Substitutions in a minibinder against a bacterial DNA-binding regulator

The site on this target, a DNA-binding transcriptional regulator from Pseudomonadota, posed a problem of mixed chemistry. A tyrosine and several small residues lay among positively charged arginines on a mostly helical surface, so a binder had to cover nonpolar patches while accommodating charged and hydrogen-bonding groups beside them. The starting design, an 87-residue minibinder, faced this surface with its first two helices and a loop.

Target sequence: MKDHRILNAREELAAEDRLYRAILASRNIDECRAFFHDLCTPAELQALKDRWAVAELLAAGELSYRQIHEQTGVSVTTIGRVARYLSAGAGGYAKALQRTTRQGRHAP

Starting design: SEEETEEERLDRKYDDLMEDFLRKSIEFEKLAKEKGYSSKVVDEFNDRIDDLLEELEKSPFNDESMQKISDKLEKLFNSASEEVESN

A model of the two together, with the target as the first chain:
């Protein structure tokens, strides 16, 4: 990985916040899709989608690790990292799952 | 249900090993935080965990390979935990 420009901790947080504000400006899925397609290469976006799919499958608790790997094609290393962040990370996966999967549990 | 095939047995062993990786990562973070260590120490340990997961992924799917990785995980966890406990 190439070295980043040197920023102090405050400047790094400010740059990160500006990105988050841009993400939060999306008002719907279509706007979000457009922003992430502009922001990411296809490979980067696929990696993001893969990590989220793994988080959903791990939270559902119905598949083994190898079954998750087989269903998604996601590396065991990535599955392990997602599992770790789901359990002990910053809480971002947990909050997102809580807010997005409540509707998906119902099957009227 | 009746008899476990060799593939099913290895798959279960693989799952158990993955759970052990997760458990040790969680326990080390808890221990390091209790001892007042920074997130940098936890991040460094998890980098070593990720290296072993990558090695597991590249390893043949058999008992010998999984046991070798398991032994490395135990050594990593014990060494890191002892260092944190001693300070």

All structures and outcomes described here were computed, and none was measured in an experiment. Each step was made from the working design, meaning the best design up to that point, and compared with it.

Step 1. Y to F at position 14 and N to L at position 46 together gave a higher predicted affinity, and both entered the working design. In helix 1, Y14 had rested against target R66, whereas F14 also reached target Y65 and V76. In helix 2, L46 lay against target R84, as N46 had. Both substitutions removed polar groups, which may have suited the ring of Y65, the branches of V76 and the hydrocarbon stems of the arginines. Their separate contributions were not resolved.

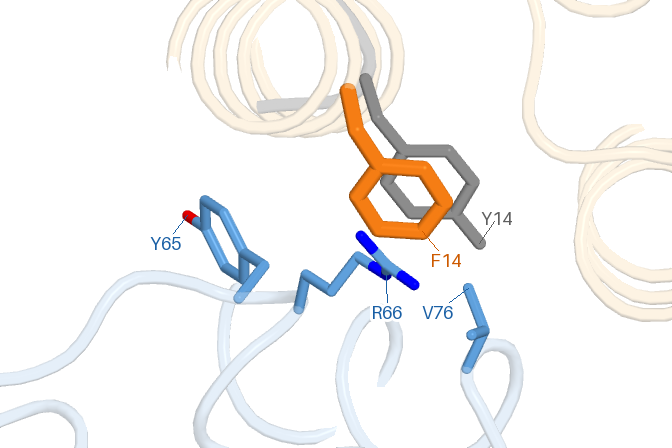
Y to F at position 14 is shown with target Y65, R66 and V76, with the old side chain in gray, the new one in orange and target residues in blue. Throughout, dashed lines are the polar contacts of just the one model drawn; the text goes by what most predictions agree on, which may be fewer bonds.

Step 2. M to N at position 18 was predicted to be severely damaging and was discarded. M18, in helix 1, had fitted against target Y65 and V76, but the variant could not be placed on the target with confidence. A short, polar amide was probably a poor replacement for a long, flexible side chain covering this nonpolar patch.

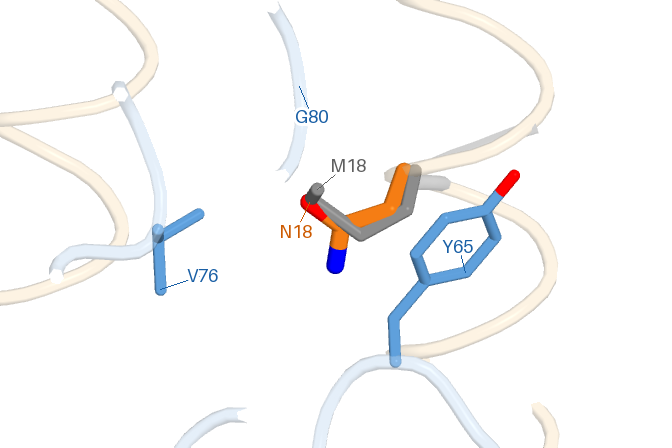
M to N at position 18 is shown with target Y65, V76 and G80, with the variant laid onto the earlier design's pose.

Step 3. With M to T at position 18 and S to Y at position 25, predicted affinity was much lower, and neither was kept. S25, further along helix 1, had only grazed target R84. Again no reliable arrangement of the complex emerged. Threonine, like asparagine, is shorter and more polar than methionine, so losing the packing on target Y65 and V76 was a plausible cause, although the bulky Y25 could also have contributed.

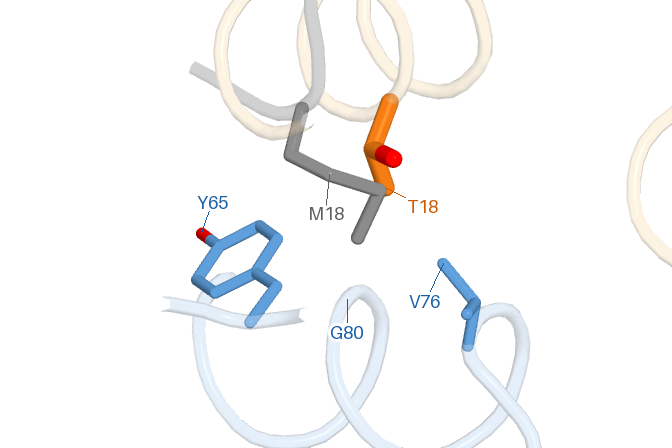
M to T at position 18 is shown with target Y65, V76 and G80.

Step 4. The pairing of L to F at position 22 with E to Q at position 54 was computed to be strongly unfavorable and was dropped. L22, in helix 1, had contacted target A83 and R84; F22 contacted G80 and A83 instead. Binder L46 also lost R84, and binder D11 lost its hydrogen bond to target S64. Position 54, in helix 2, made only marginal contact with target T77 before and after. The rigid ring may have pushed the binder out of register, though the removal of a negative charge could not be excluded as a cause.

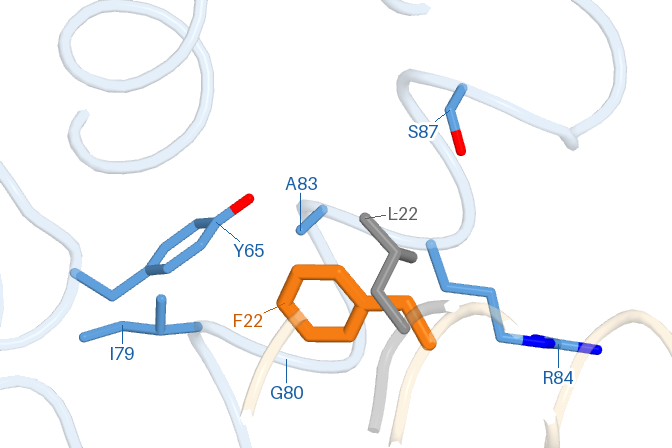
L to F at position 22 is shown with target Y65, I79, G80, A83, R84 and S87.

Step 5. E to D at position 19 and D to V at position 50 were predicted to be very harmful, so the working design stood. E19, in helix 1, had packed against target Y65 and hydrogen-bonded to it. D50, in helix 2, had touched target T77 and formed a salt bridge with R81. The model found no convincing placement for the variant. Valine cannot pair with an arginine's charge, which suggested one explanation, but this step alone did not separate the substitutions.

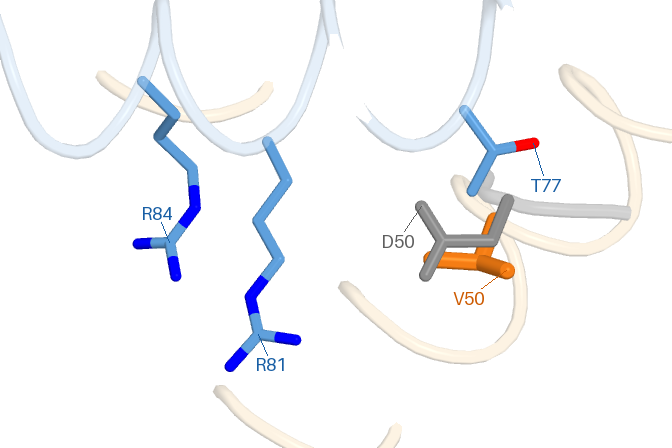
D to V at position 50 is shown with target T77, R81 and R84.

Step 6. L to I at position 22 was predicted to be advantageous and was carried forward. I22 kept the leucine's contacts with target A83 and R84 and added Y65, while binder I26 came to rest on R84. Leucine and isoleucine are the same size, so the gain probably came from shape. Branching nearer the backbone seemed to fit the space between Y65 and the target helix bearing A83 and R84.

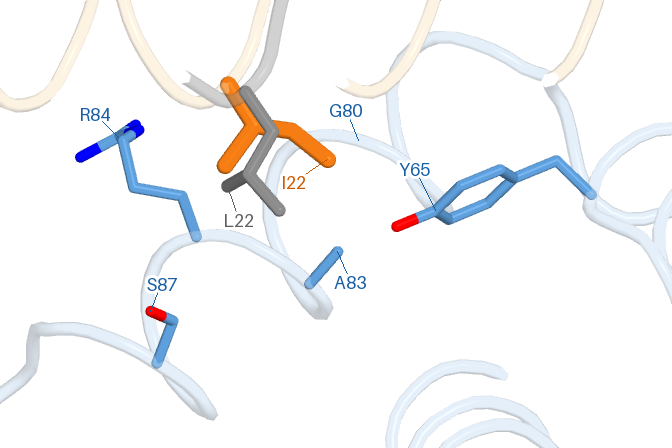
L to I at position 22 is shown with target Y65, G80, A83, R84 and S87.

Step 7. Predicted affinity was far lower after F to I at position 14 and I to A at position 26, and both were set aside. F14 had spanned target Y65, R66 and V76, while I26, in the same helix, had covered R84 and A88. The variant's position on the target was uncertain. Each substitution removed nonpolar bulk from one end of the contact strip on helix 1, and either or both may have been responsible.

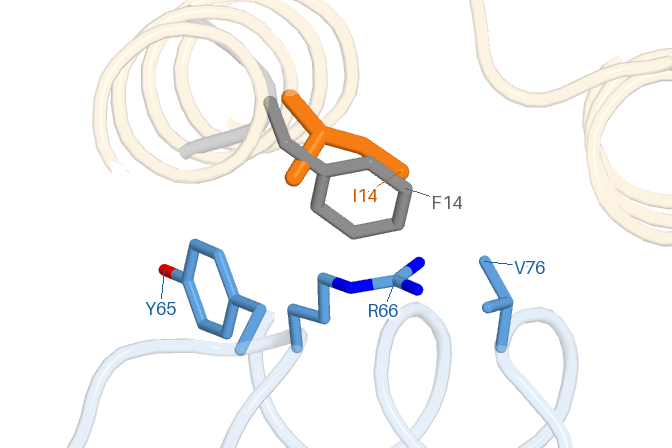
F to I at position 14 is shown with target Y65, R66 and V76.

Step 8. D to E at position 16 was predicted to be harmless but brought no gain, and it was not adopted. Neither acid at this helix 1 position made a persistent contact with the target. Lengthening the side chain while keeping its charge presumably left the interface as it was.

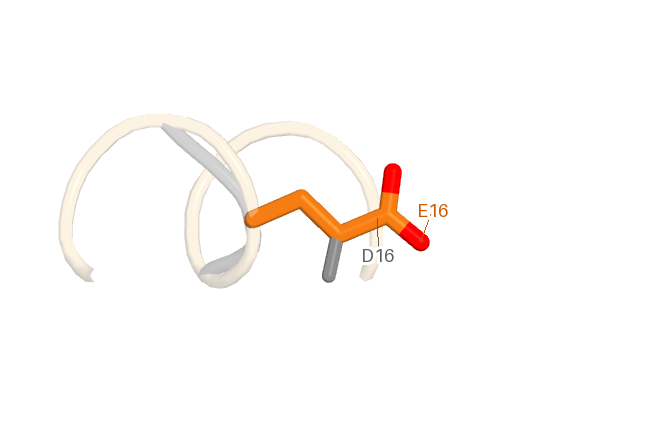
D to E at position 16 is shown, with no target residue close enough to be drawn.

Step 9. E to R at position 19 left predicted affinity about the same, and the working design retained E19. The glutamate's hydrogen bond and packing with target Y65 gave way to a glancing contact from the arginine. That even a charge reversal was tolerated suggested that this hydrogen bond contributed little.

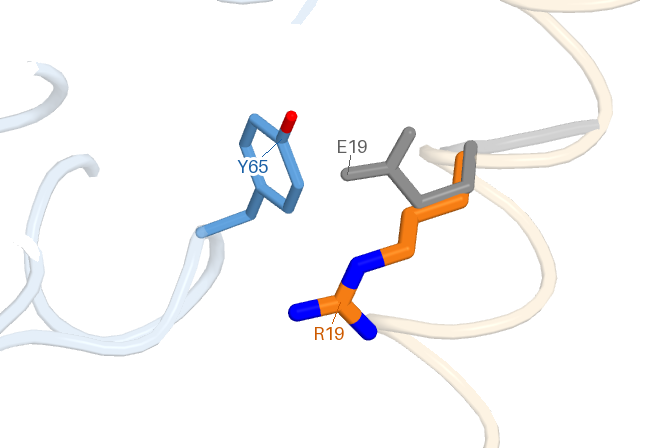
E to R at position 19 is shown with target Y65.

Step 10. D to F at position 15 was computed to be highly unfavorable and was rejected. D15, in helix 1, had lain against target S64 and Y65 and hydrogen-bonded to the Y65 backbone. F15 kept only the packing on Y65. Binder D11 lost its hydrogen bond to target S64, and binder I22 and I26 both lost target R84. These distant losses suggested that the ring was too large for the spot and displaced the helix.

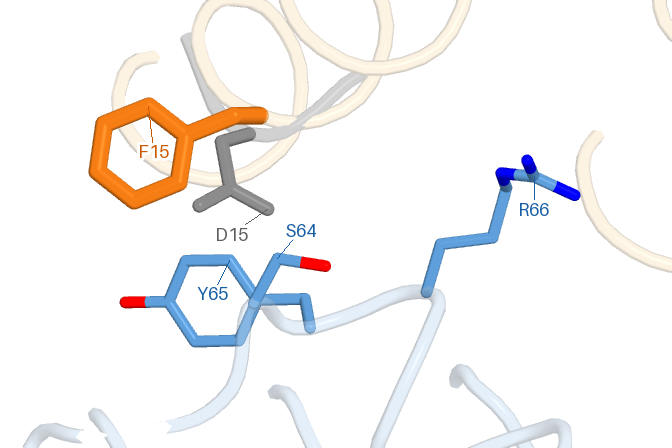
D to F at position 15 is shown with target S64, Y65 and R66.

Step 11. E to A at position 57, combined with F to L at position 61, gave a sharply lower predicted affinity, and the pair was not retained. E57, in helix 2, had contacted target H69, S75 and V76 and hydrogen-bonded to the V76 backbone. A57 touched only V76, and binder D50 lost a backbone hydrogen bond with target T77. In the binder's loop, L61 still met target R66, as F61 had. The contacts pointed toward the lost glutamate, whose carboxylate can accept a bond from a backbone NH, but the smaller loop residue may also have mattered.

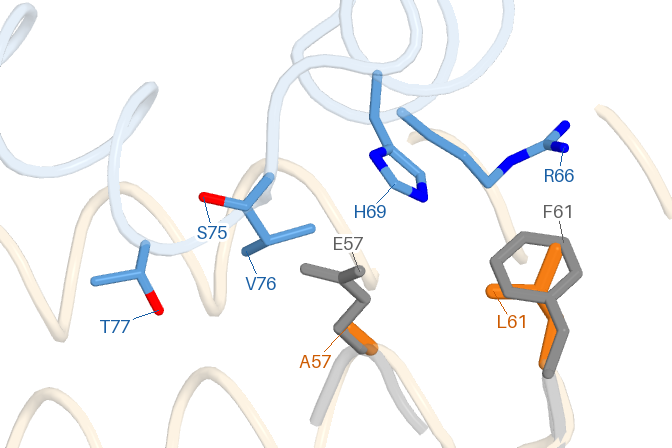
E to A at position 57 and F to L at position 61 are shown with target R66, H69, S75, V76 and T77.

Step 12. D to P at position 11 and E to D at position 19 were predicted to be tolerated, without an improvement to carry forward. In helix 1, P11 gave up the aspartate's hydrogen bond to target S64 and only brushed R66. Binder D15 traded its packing on S64 for hydrogen bonds to S64 and the R66 backbone, perhaps compensating, while binder D50 lost its backbone hydrogen bond with target T77. D19 engaged target Y65 as E19 had. Its tolerance here made V50 the likelier cause of the loss in step 5.

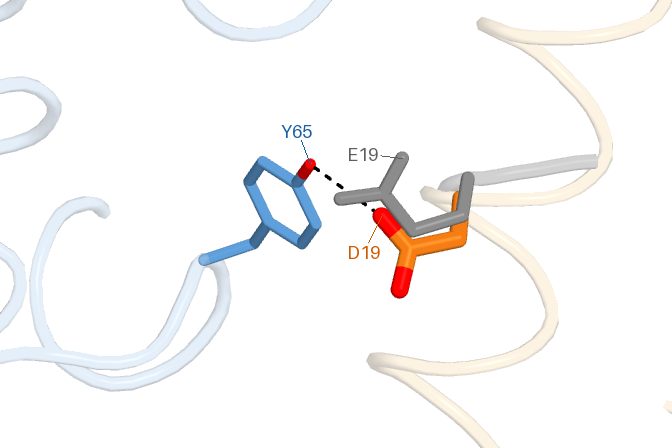
E to D at position 19 is shown with target Y65.

Step 13. D to S at position 15 and L to Y at position 53 were predicted to be helpful, and both joined the working design. S15 still packed on target Y65, although the aspartate's S64 contact and backbone hydrogen bond were gone. In helix 2, Y53 kept the leucine's contacts with target V76 and T77 and extended to G80, where the lack of a side chain leaves room for a ring. Binder D50 lost its backbone hydrogen bond with T77. The gain could have come from broader packing at 53, an easier fit at 15, or both. Read alongside step 10, it suggested that small size mattered more at position 15 than the hydrogen bond.

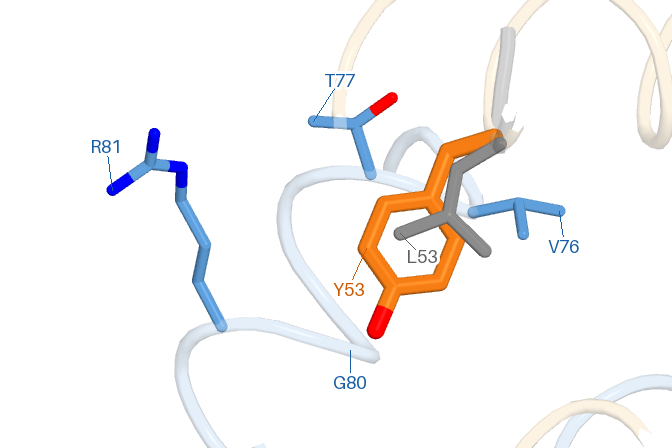
L to Y at position 53 is shown with target V76, T77, G80 and R81.

Step 14. For L to I at position 46 with F to W at position 61, predicted affinity was essentially unchanged, and neither was taken up. L46 had packed on target R84, whereas I46 only skimmed R81 and R84. W61 lay against target R66, like F61. Both positions seemed to allow some variation among related side chains, although opposing effects might have cancelled.

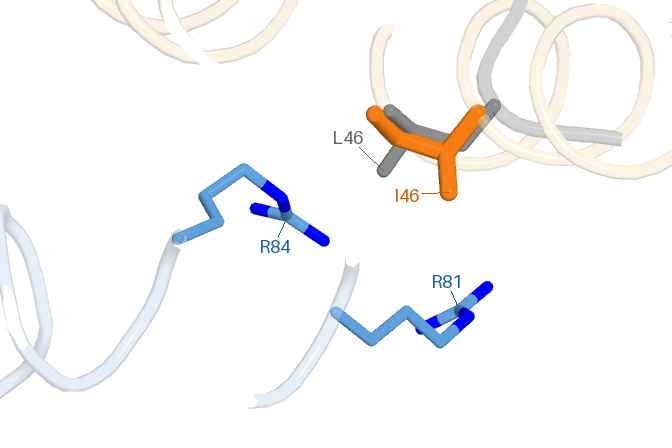
L to I at position 46 is shown with target R81 and R84.

Step 15. L to I at position 73 and S to N at position 86 were computed to be neutral, and the working design was left alone. Both positions belonged to helix 3 and had no lasting target contact before or after, which probably explained the lack of effect.

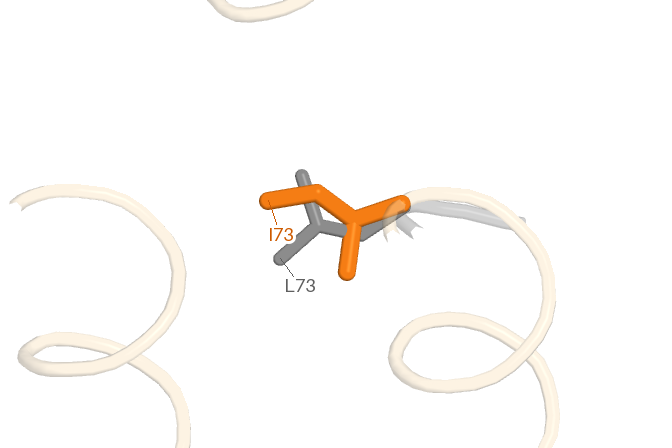
L to I at position 73 is shown, with no target residue close enough to be drawn.

Step 16. V to I at position 42 and Y to L at position 53 made little difference to predicted affinity and were not kept. Position 42, in helix 2, had no stable target contact with either residue. L53 held target V76 and T77 but gave up G80, and binder D50 regained its backbone hydrogen bond with T77. That exchange may have been roughly even. It hinted that S15 had mattered in step 13, though the accompanying I42 prevented a clean test.

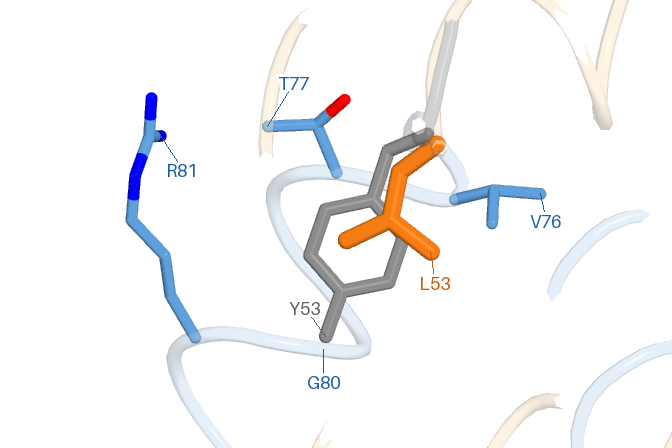
Y to L at position 53 is shown with target V76, T77, G80 and R81.

The best design overall was the one from step 13, which differed from the start by carrying F14, S15, I22, L46 and Y53. Its predicted affinity was far higher than that of the starting design, and its interface was modelled with confidence.

Final design: SEEETEEERLDRKFSDLMEDFIRKSIEFEKLAKEKGYSSKVVDEFLDRIDDLYEELEKSPFNDESMQKISDKLEKLFNSASEEVESN

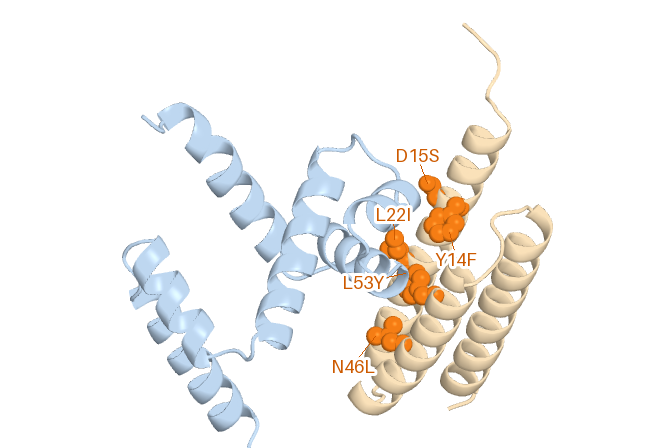
The whole final complex is shown with the target in pale blue, the binder in pale orange and the side chains that differ from the start as orange spheres.

For this target, the predictions favored a nonpolar strip along binder helix 1: phenylalanine at 14 and methionine at 18 over target Y65 and V76, isoleucine at 22 against Y65, A83 and R84, and isoleucine at 26 against R84 and A88. Beside this strip, they favored a small residue at binder position 15. On helix 2, they accepted leucine or isoleucine at 46 near target R84 and tyrosine or leucine at 53 over V76 and T77, and in the loop, an aromatic residue at 61 against R66. They also favored keeping binder D50 paired with target R81 and binder E57 bonded to the target V76 backbone. Binder E29 formed a salt bridge with target R84 in the final model, but its importance was untested. Binder positions 11 and 19 appeared permissive, and conservative substitutions away from the interface offered no gain.

The clearest things to avoid, according to the predictions, were a short polar residue at binder position 18 and a bulky ring at 15. On the less direct evidence of paired substitutions, they also disfavored a ring at 22, smaller side chains at 14 and 26, and removal of the carboxylates at 50 and 57.